Nanobody variants against a fibronectin type-III domain

The target is a fibronectin type-III domain-containing protein from Cyclorrhapha.

Target sequence: VPSQPSNFRATDIGETAVTLQWSRPTHSSENIVHYELYWNDTYANQDHHKRISNTESYTLDGLYPDTLYYIWLAARSQRGEGATTPPIPVRTKQYGKHF

Starting nanobody, numbered sequentially like the target: QVQLVESGGGPVEAGGSLRLSCAASGRTSNILFLAWFRQAPGKEREFLSVLMIPLNRVSIADSVKGRFTMSRDPAKITVYLQMNGLKPEDTAVYYCAALSEVRGTATLDEDSFDDWGQGTQVTVSS

A model of the two together, with the target as the first chain:
């Protein structure tokens, strides 16, 4: 199975969405078919999952504002799901005020 | 402010086992992550494992998965690193670190952690 994706990070953090970027595993000989994205909101302590096509960027939406999420990612090959990244913490923004 | 004290290091034969401890004190109620790192001579600090406190979940780095496990004492803020099948390349100073606040995001590299212990030496002889 694949090793963990490289350089997994949040690059744009909004009130209800987070843009994530990564690179494919650097030491994998296996063909990557999909990615498996996981997140947990700390308010309800519920795990969420979405299968992502073979890309290196994804915008996760439908999030609560001002909420701490833990997010992690694994690559999937025909042999199965590989190792996950360490989770990253991401706190979504509060809704802003307008003047 | 969190104080961290590592213990349990020392010399060990190749193939042997050690259990490291990290006791946290101070403002521990805000801790989000407690992690183990190591630093071999001449190398950068390497992430090994993390406990995500609100979720009560552990993540282990691939390089040591299957040999190292992380656990906690349910009665206090103490975490352990169980190290099995030790190899000479595991020789390093082992550090405990804490991350207490996140504004935006953080990665699990050494620059993201706010509080560090002084480290405990592990030496694996061949």
């Amino acid at each position: 199975v694949p090793s963990q994706p490289s350089n997994f990070r949040a690059t744009d953090i909004g009130e209800t969405a987070v843009t994530l970027q990564w690179s494919r595993p650097t030491h994998s000989s296996e063909n990557i078919v999909h990615y498996e994205l996981y997140w947990n909101d700390t308010y309800a302590n519920q795990d969420h999952h979405k299968r992502i096509s073979n890309t290196e960027s994804y915008t996760l939406d439908g999030l609560y504002p001002d909420t701490l999420y833990y997010i992690w990612l694994a690559a999937r090959s025909q042999r199965g799901e590989g190792a996950t990244t360490p989770p990253i913490p991401v706190r979504t923004k509060q809704y802003g005020k307008h003047f | 402010q969190v104080q961290l004290v590592e213990s349990g290091g020392g010399p060990v034969e190749a193939g042997g086992s050690l259990r490291l401890s990290c006791a946290a004190s101070g403002r521990t109620s805000n801790i989000l992550f407690l992690a183990w790192f190591r630093q071999a001579p001449g190398k950068e600090r390497e992430f090994l494992s993390v406990l995500m406190i609100p979720l009560n979940r552990v993540s282990i780095a691939d390089s040591v998965k299957g040999r190292f496990t992380m656990s906690r004492d349910p009665a206090k803020i103490t975490v352990y690193l169980q190290m099995n099948g030790l190899k000479p390349e595991d020789t390093a100073v082992y550090y405990c670190a804490a991350l207490s606040e996140v504004r935006g995001t953080a990665t699990l590299d050494e620059d993201s952690f706010d509080d560090w212990g002084q480290g405990t030496q592990v030496t694996v002889s061949s």

All structures and binding outcomes here are computer predictions, not measurements.

Variant 1. After R57H in CDR2, the predicted interface is plausibly less stable. Histidine is shorter than arginine and mostly uncharged, but neither design docks reliably, so no contact explains the drop. The starting sequence remains the template.

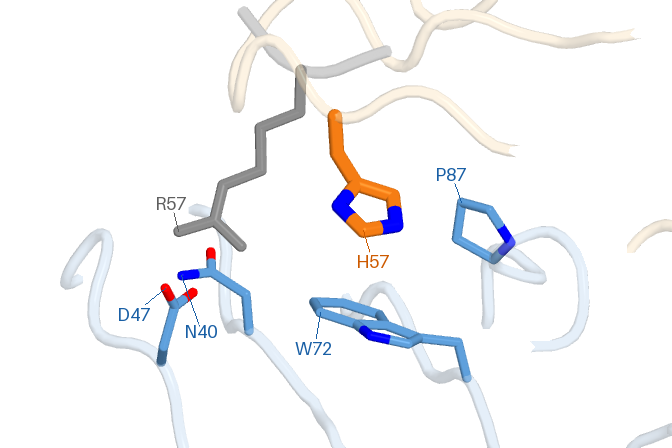
R57H near target N40, D47, W72 and P87, with the old side chain gray, the new one orange and target residues blue. These views use one predicted model apiece and draw its polar contacts as dashes; a bond that most other predictions lack is treated as absent in the text.

Variant 2. P54W in CDR2 and G104V in CDR3 presumably leave the binder inferior to the template in predicted binding. Both add bulk and alter backbone freedom. Docking remains uncertain, and neither change is kept.

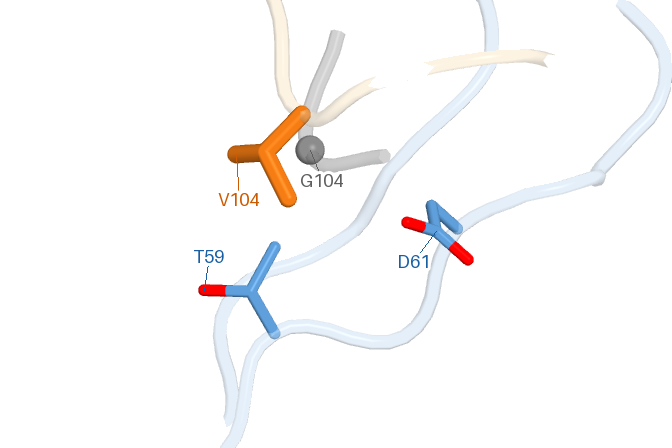
G104V near target T59 and D61, with the old binder laid onto the new pose.

Variant 3. The predicted outcome of L55Y in CDR2 with G104L is a loss of binding. The larger side chains yield no dependable pose, leaving the cause open. Both are dropped.

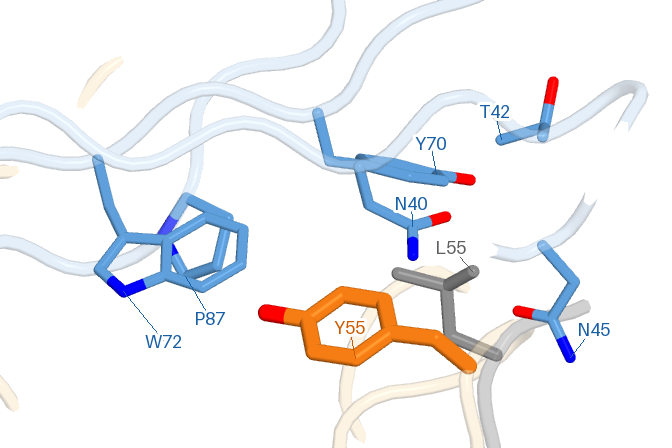
L55Y near target N40, Y70 and W72.

Variant 4. L108F in CDR3 — predicted call: worse. An aromatic ring replaces a branched side chain, with no trustworthy contacts to compare. L108 stays.

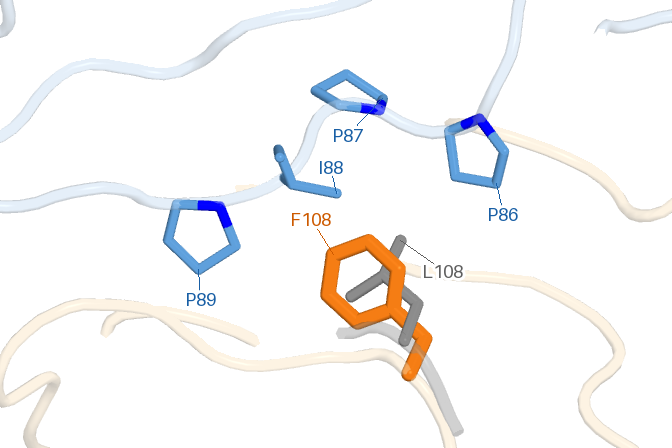
L108F near target P86, P87, I88 and P89.

Variant 5. With F33L in CDR1 and G104Y, the modelled interface is plausibly about as stable as before. Since both designs lack a settled pose, the tie says little about either position. The template is unchanged.

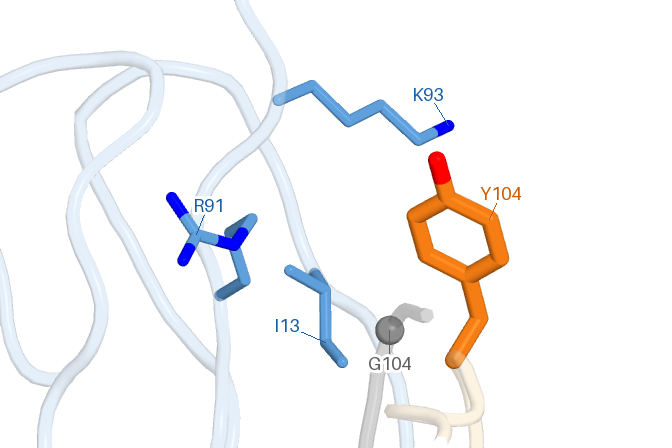
G104Y near target I13, R91 and K93.

Variant 6. M52L in CDR2 presumably makes the binder far superior to the template in predicted binding. A well-defined pose appears, with L52 resting against target Y70, on a strand, and P87, in a loop. Leucine is branched and less flexible than methionine, and probably fits these two rings more snugly. This variant becomes the template.

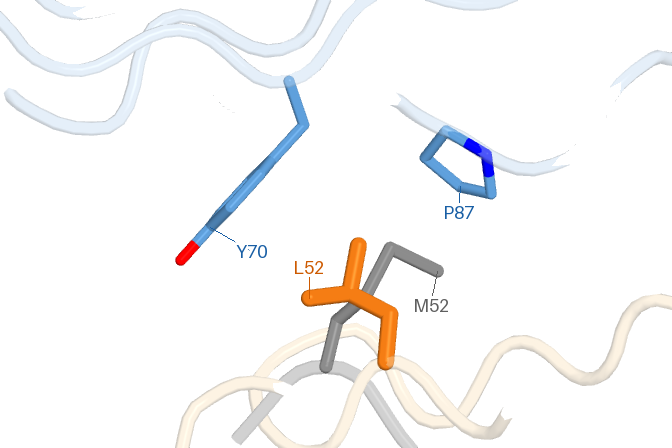
M52L with target Y70 and P87.

Variant 7. The expected outcome of T105Y and L108K, both in CDR3, is a large loss of binding. In the template, T105 grazes target P89, and L108 grazes P86, P87 and P89. The variant no longer docks reliably. Tyrosine may crowd the site, or lysine's charge may suit the nonpolar prolines poorly. Neither is kept.

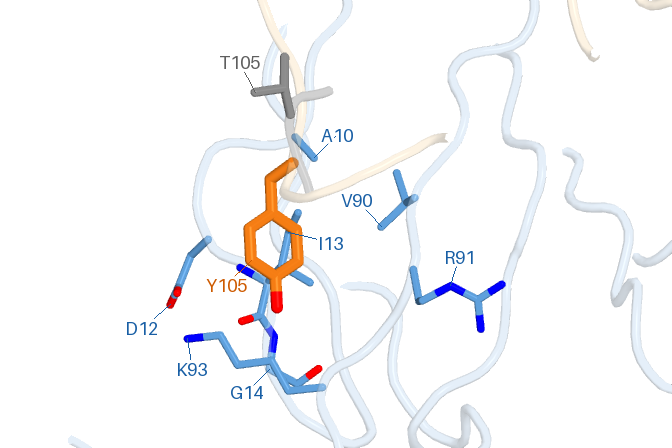
T105Y near target I13, V90 and R91, with the variant laid onto the earlier design's pose.

Variant 8. R57K — predicted call: no real difference. Arginine lies against target W72; lysine keeps that contact and also reaches P87. Both are long and positively charged, which suits a tryptophan ring. Elsewhere, the backbones of binder V102 and A106 gain hydrogen bonds to target R91 and P89, respectively, without evident benefit. R57 stays.

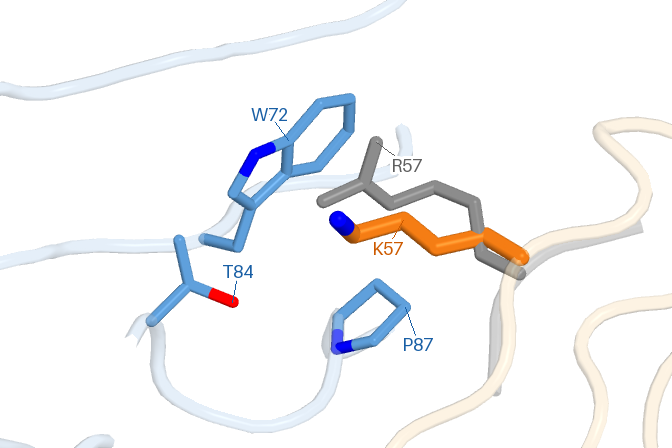
R57K with target W72, T84 and P87.

Variant 9. After R57Y and L108W, the predicted interface is plausibly much less stable. The template sets R57 against target W72 and L108 lightly against the prolines, whereas the variant has no dependable pose. Rigid rings may fit either site badly, consistent with the separate losses for R57H and L108F. Both changes are dropped.

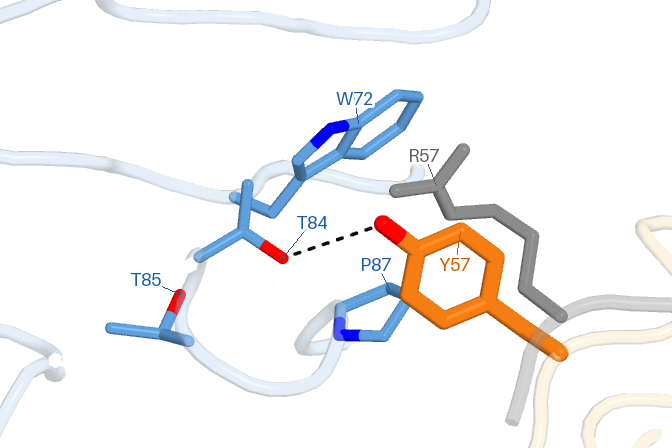
R57Y near target W72, T84 and P87.

Variant 10. P54I with A106K in CDR3 presumably leaves the binder far inferior to the template in predicted binding. I54 meets target Y70 more fully than proline does. K106 keeps the backbone hydrogen bond to target A10 and also leans against that residue. These contacts do not explain the loss, though removing proline may loosen CDR2. The template stands.

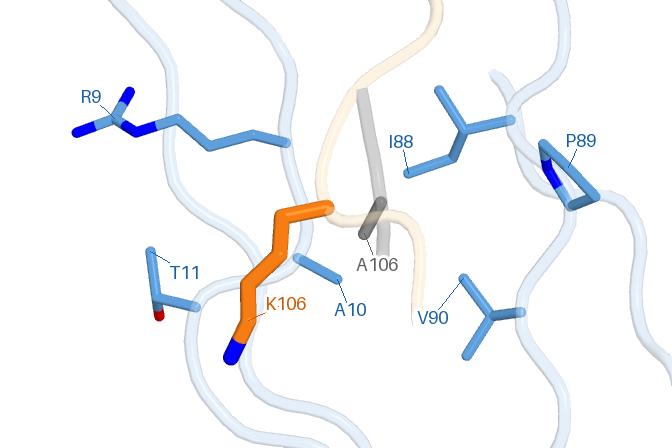
A106K with target R9, A10 and P89.

Variant 11. The computed outcome of L32S in CDR1 with L55Y is a large loss of binding. Binder L32 brushes target L68 and Y70, while S32 hydrogen-bonds to Y70. L55 nestles against target N40, Y70 and W72; Y55 retains N40 and Y70 and hydrogen-bonds to N40 and N45, but loses W72. Binder T105 also gains a backbone hydrogen bond with target P89. The new bonds apparently fail to repay the lost nonpolar contact, and neither change is kept.

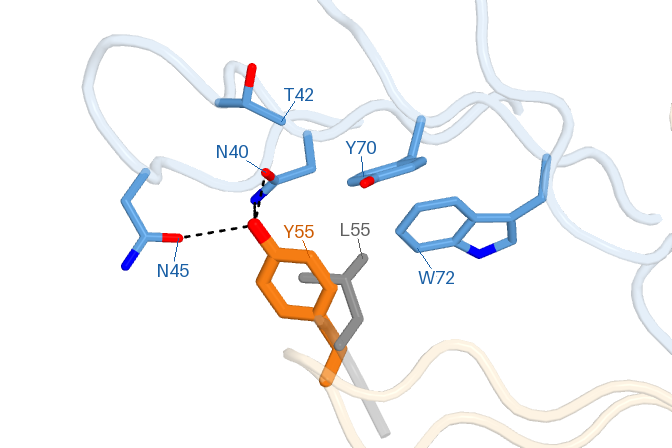
L55Y with target N40, N45, Y70 and W72.

Variant 12. F33L with G104R — predicted call: much worse. In the template, F33 sits against target Y70 and P89, and G104 just reaches I13. The variant's pose is uncertain. Leucine may cover the rings less well, or arginine may be unwelcome near target R91 and K93. Both are dropped.

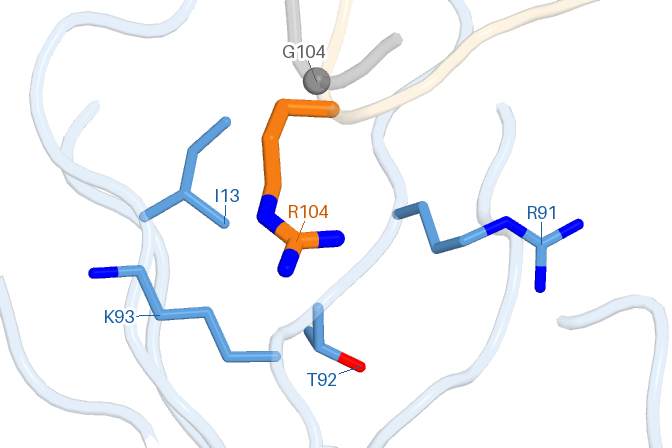
G104R near target I13, R91 and K93.

Variant 13. After L55E, the modelled interface is plausibly far less stable. Of leucine's partners on the target, N40, Y70 and W72, glutamate retains only Y70, and its negative charge comes close to that of target D47. Repulsion probably compounds the loss of nonpolar contact. As with Y55, contact with W72 disappears. L55 stays.

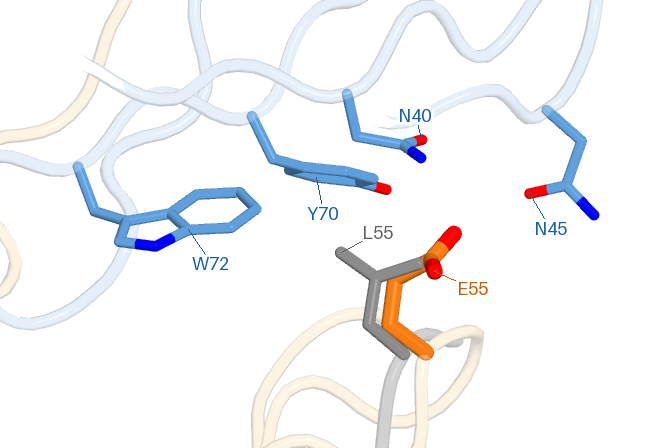
L55E with target N40, N45, Y70 and W72.

Variant 14. A106G and T107S in CDR3 presumably make the binder superior to the template in predicted binding. G106 keeps alanine's backbone hydrogen bond with target A10 and adds another with P89. T107 rests against target R9, whereas S107 only skims R9, I88 and P89. Binder V102 gains a backbone hydrogen bond to target R91, and L108 settles onto P89. Smaller residues may let CDR3 lie closer to the strands, although similar bonds bring no gain in variant 8. Neither change can be credited alone, and both enter the template.

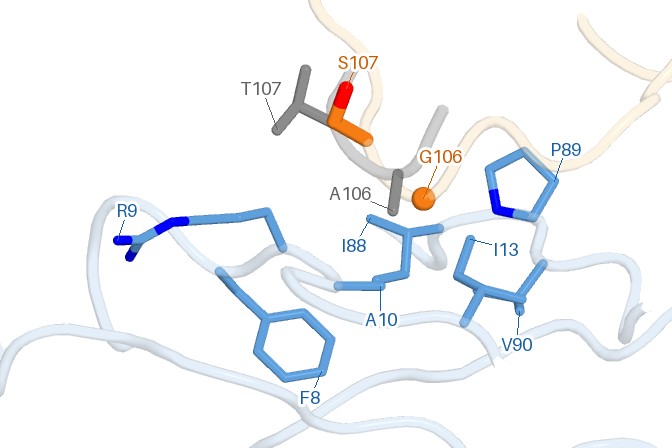
A106G and T107S with target R9, A10, I88 and P89.

Variant 15. The predicted outcome of P54M and G104W is a large loss of binding. In the template, P54 lightly contacts target Y70, and G104 forms a backbone hydrogen bond with target R91. The variant has no reliable pose. Tryptophan may obstruct that close approach, or methionine may relax CDR2. Neither is kept.

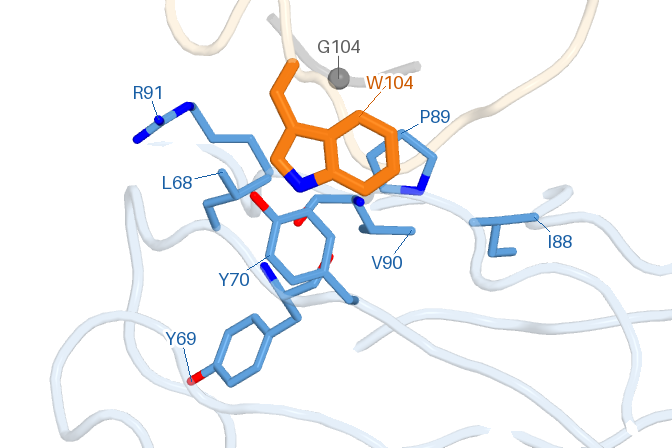
G104W near target L68, Y70, P89 and R91, with the variant laid onto the earlier design's pose.

Variant 16. L99F in CDR3 — predicted call: much worse. Leucine only grazes target P89, while phenylalanine presses against it. Meanwhile, binder T105 and L108 lose their close contact with P89, and G104 loses its backbone bond with target R91. The larger ring seems to displace the rest of the loop. L99 stays.

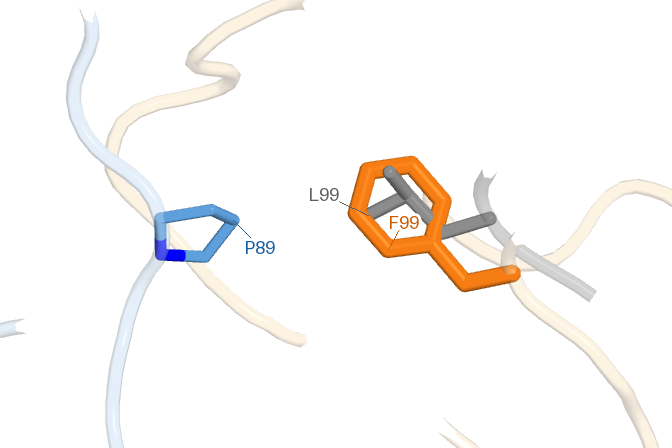
L99F with target P89.

Variant 17. After F33Y, the predicted interface is plausibly about as stable as before. F33 lies against target Y70, P87 and P89; tyrosine keeps Y70 and P89 and hydrogen-bonds to the P87 backbone. Binder V102 and G104 lose their bonds to target R91, and T105 loses its close contact with P89. The gain and losses may cancel, and F33 is retained.

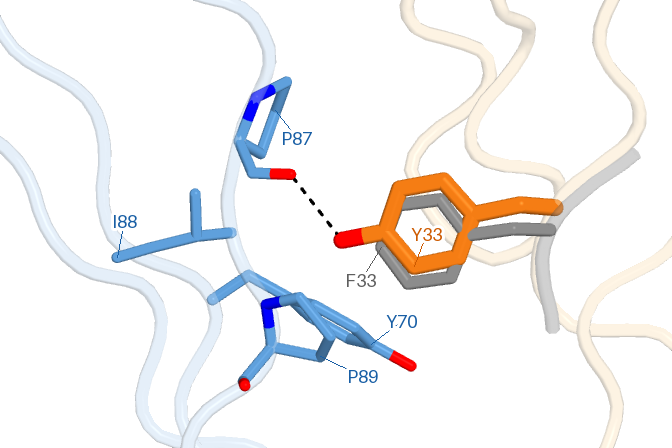
F33Y with target Y70, P87, I88 and P89.

The best design overall is variant 14, carrying M52L, A106G and T107S. It has a confidently modelled interface and is predicted to bind far better than the starting nanobody.

Final sequence: QVQLVESGGGPVEAGGSLRLSCAASGRTSNILFLAWFRQAPGKEREFLSVLLIPLNRVSIADSVKGRFTMSRDPAKITVYLQMNGLKPEDTAVYYCAALSEVRGTGSLDEDSFDDWGQGTQVTVSS

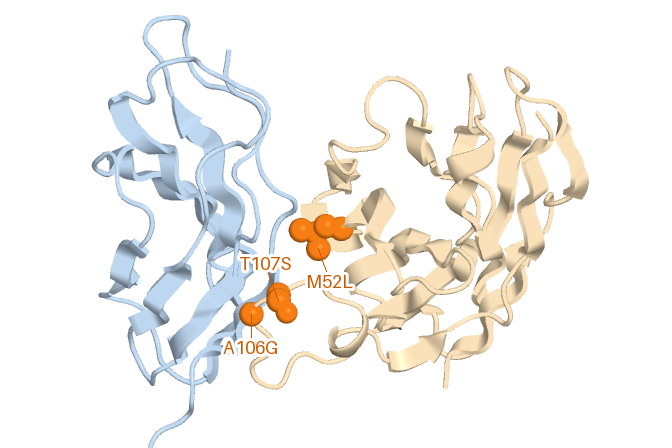
The final complex, with the target pale blue, the binder pale orange and side chains that differ from the start as orange spheres.

The predictions favor nonpolar coverage of the target's Y70, W72, P87 and P89. On the binder, this means leucine at 52, the only change that helps in isolation, and leucine at 55, against target N40, Y70 and W72. Position 33 accepts phenylalanine or tyrosine, and position 57 accepts arginine or lysine beside target W72. At the margin, binder F47 and S59 meet target P86, while I60 and D62 hydrogen-bond to target Q4, though none of these is varied.

In CDR3, the predictions favor small residues along the target's strands: G104 bonding through its backbone to target R91, and G106 to A10 and P89, followed by S107. Binder V102, T105 and L108 gather around target P89, with L99 in light contact.

The predictions disfavor a negative charge at binder position 55, histidine at 57, and phenylalanine at 99 or 108. Replacing P54 or enlarging G104 never helps, although those changes always come paired with another. Extra hydrogen bonds or fuller contact at one residue are not enough to improve predicted binding, especially when they cost nonpolar contact elsewhere.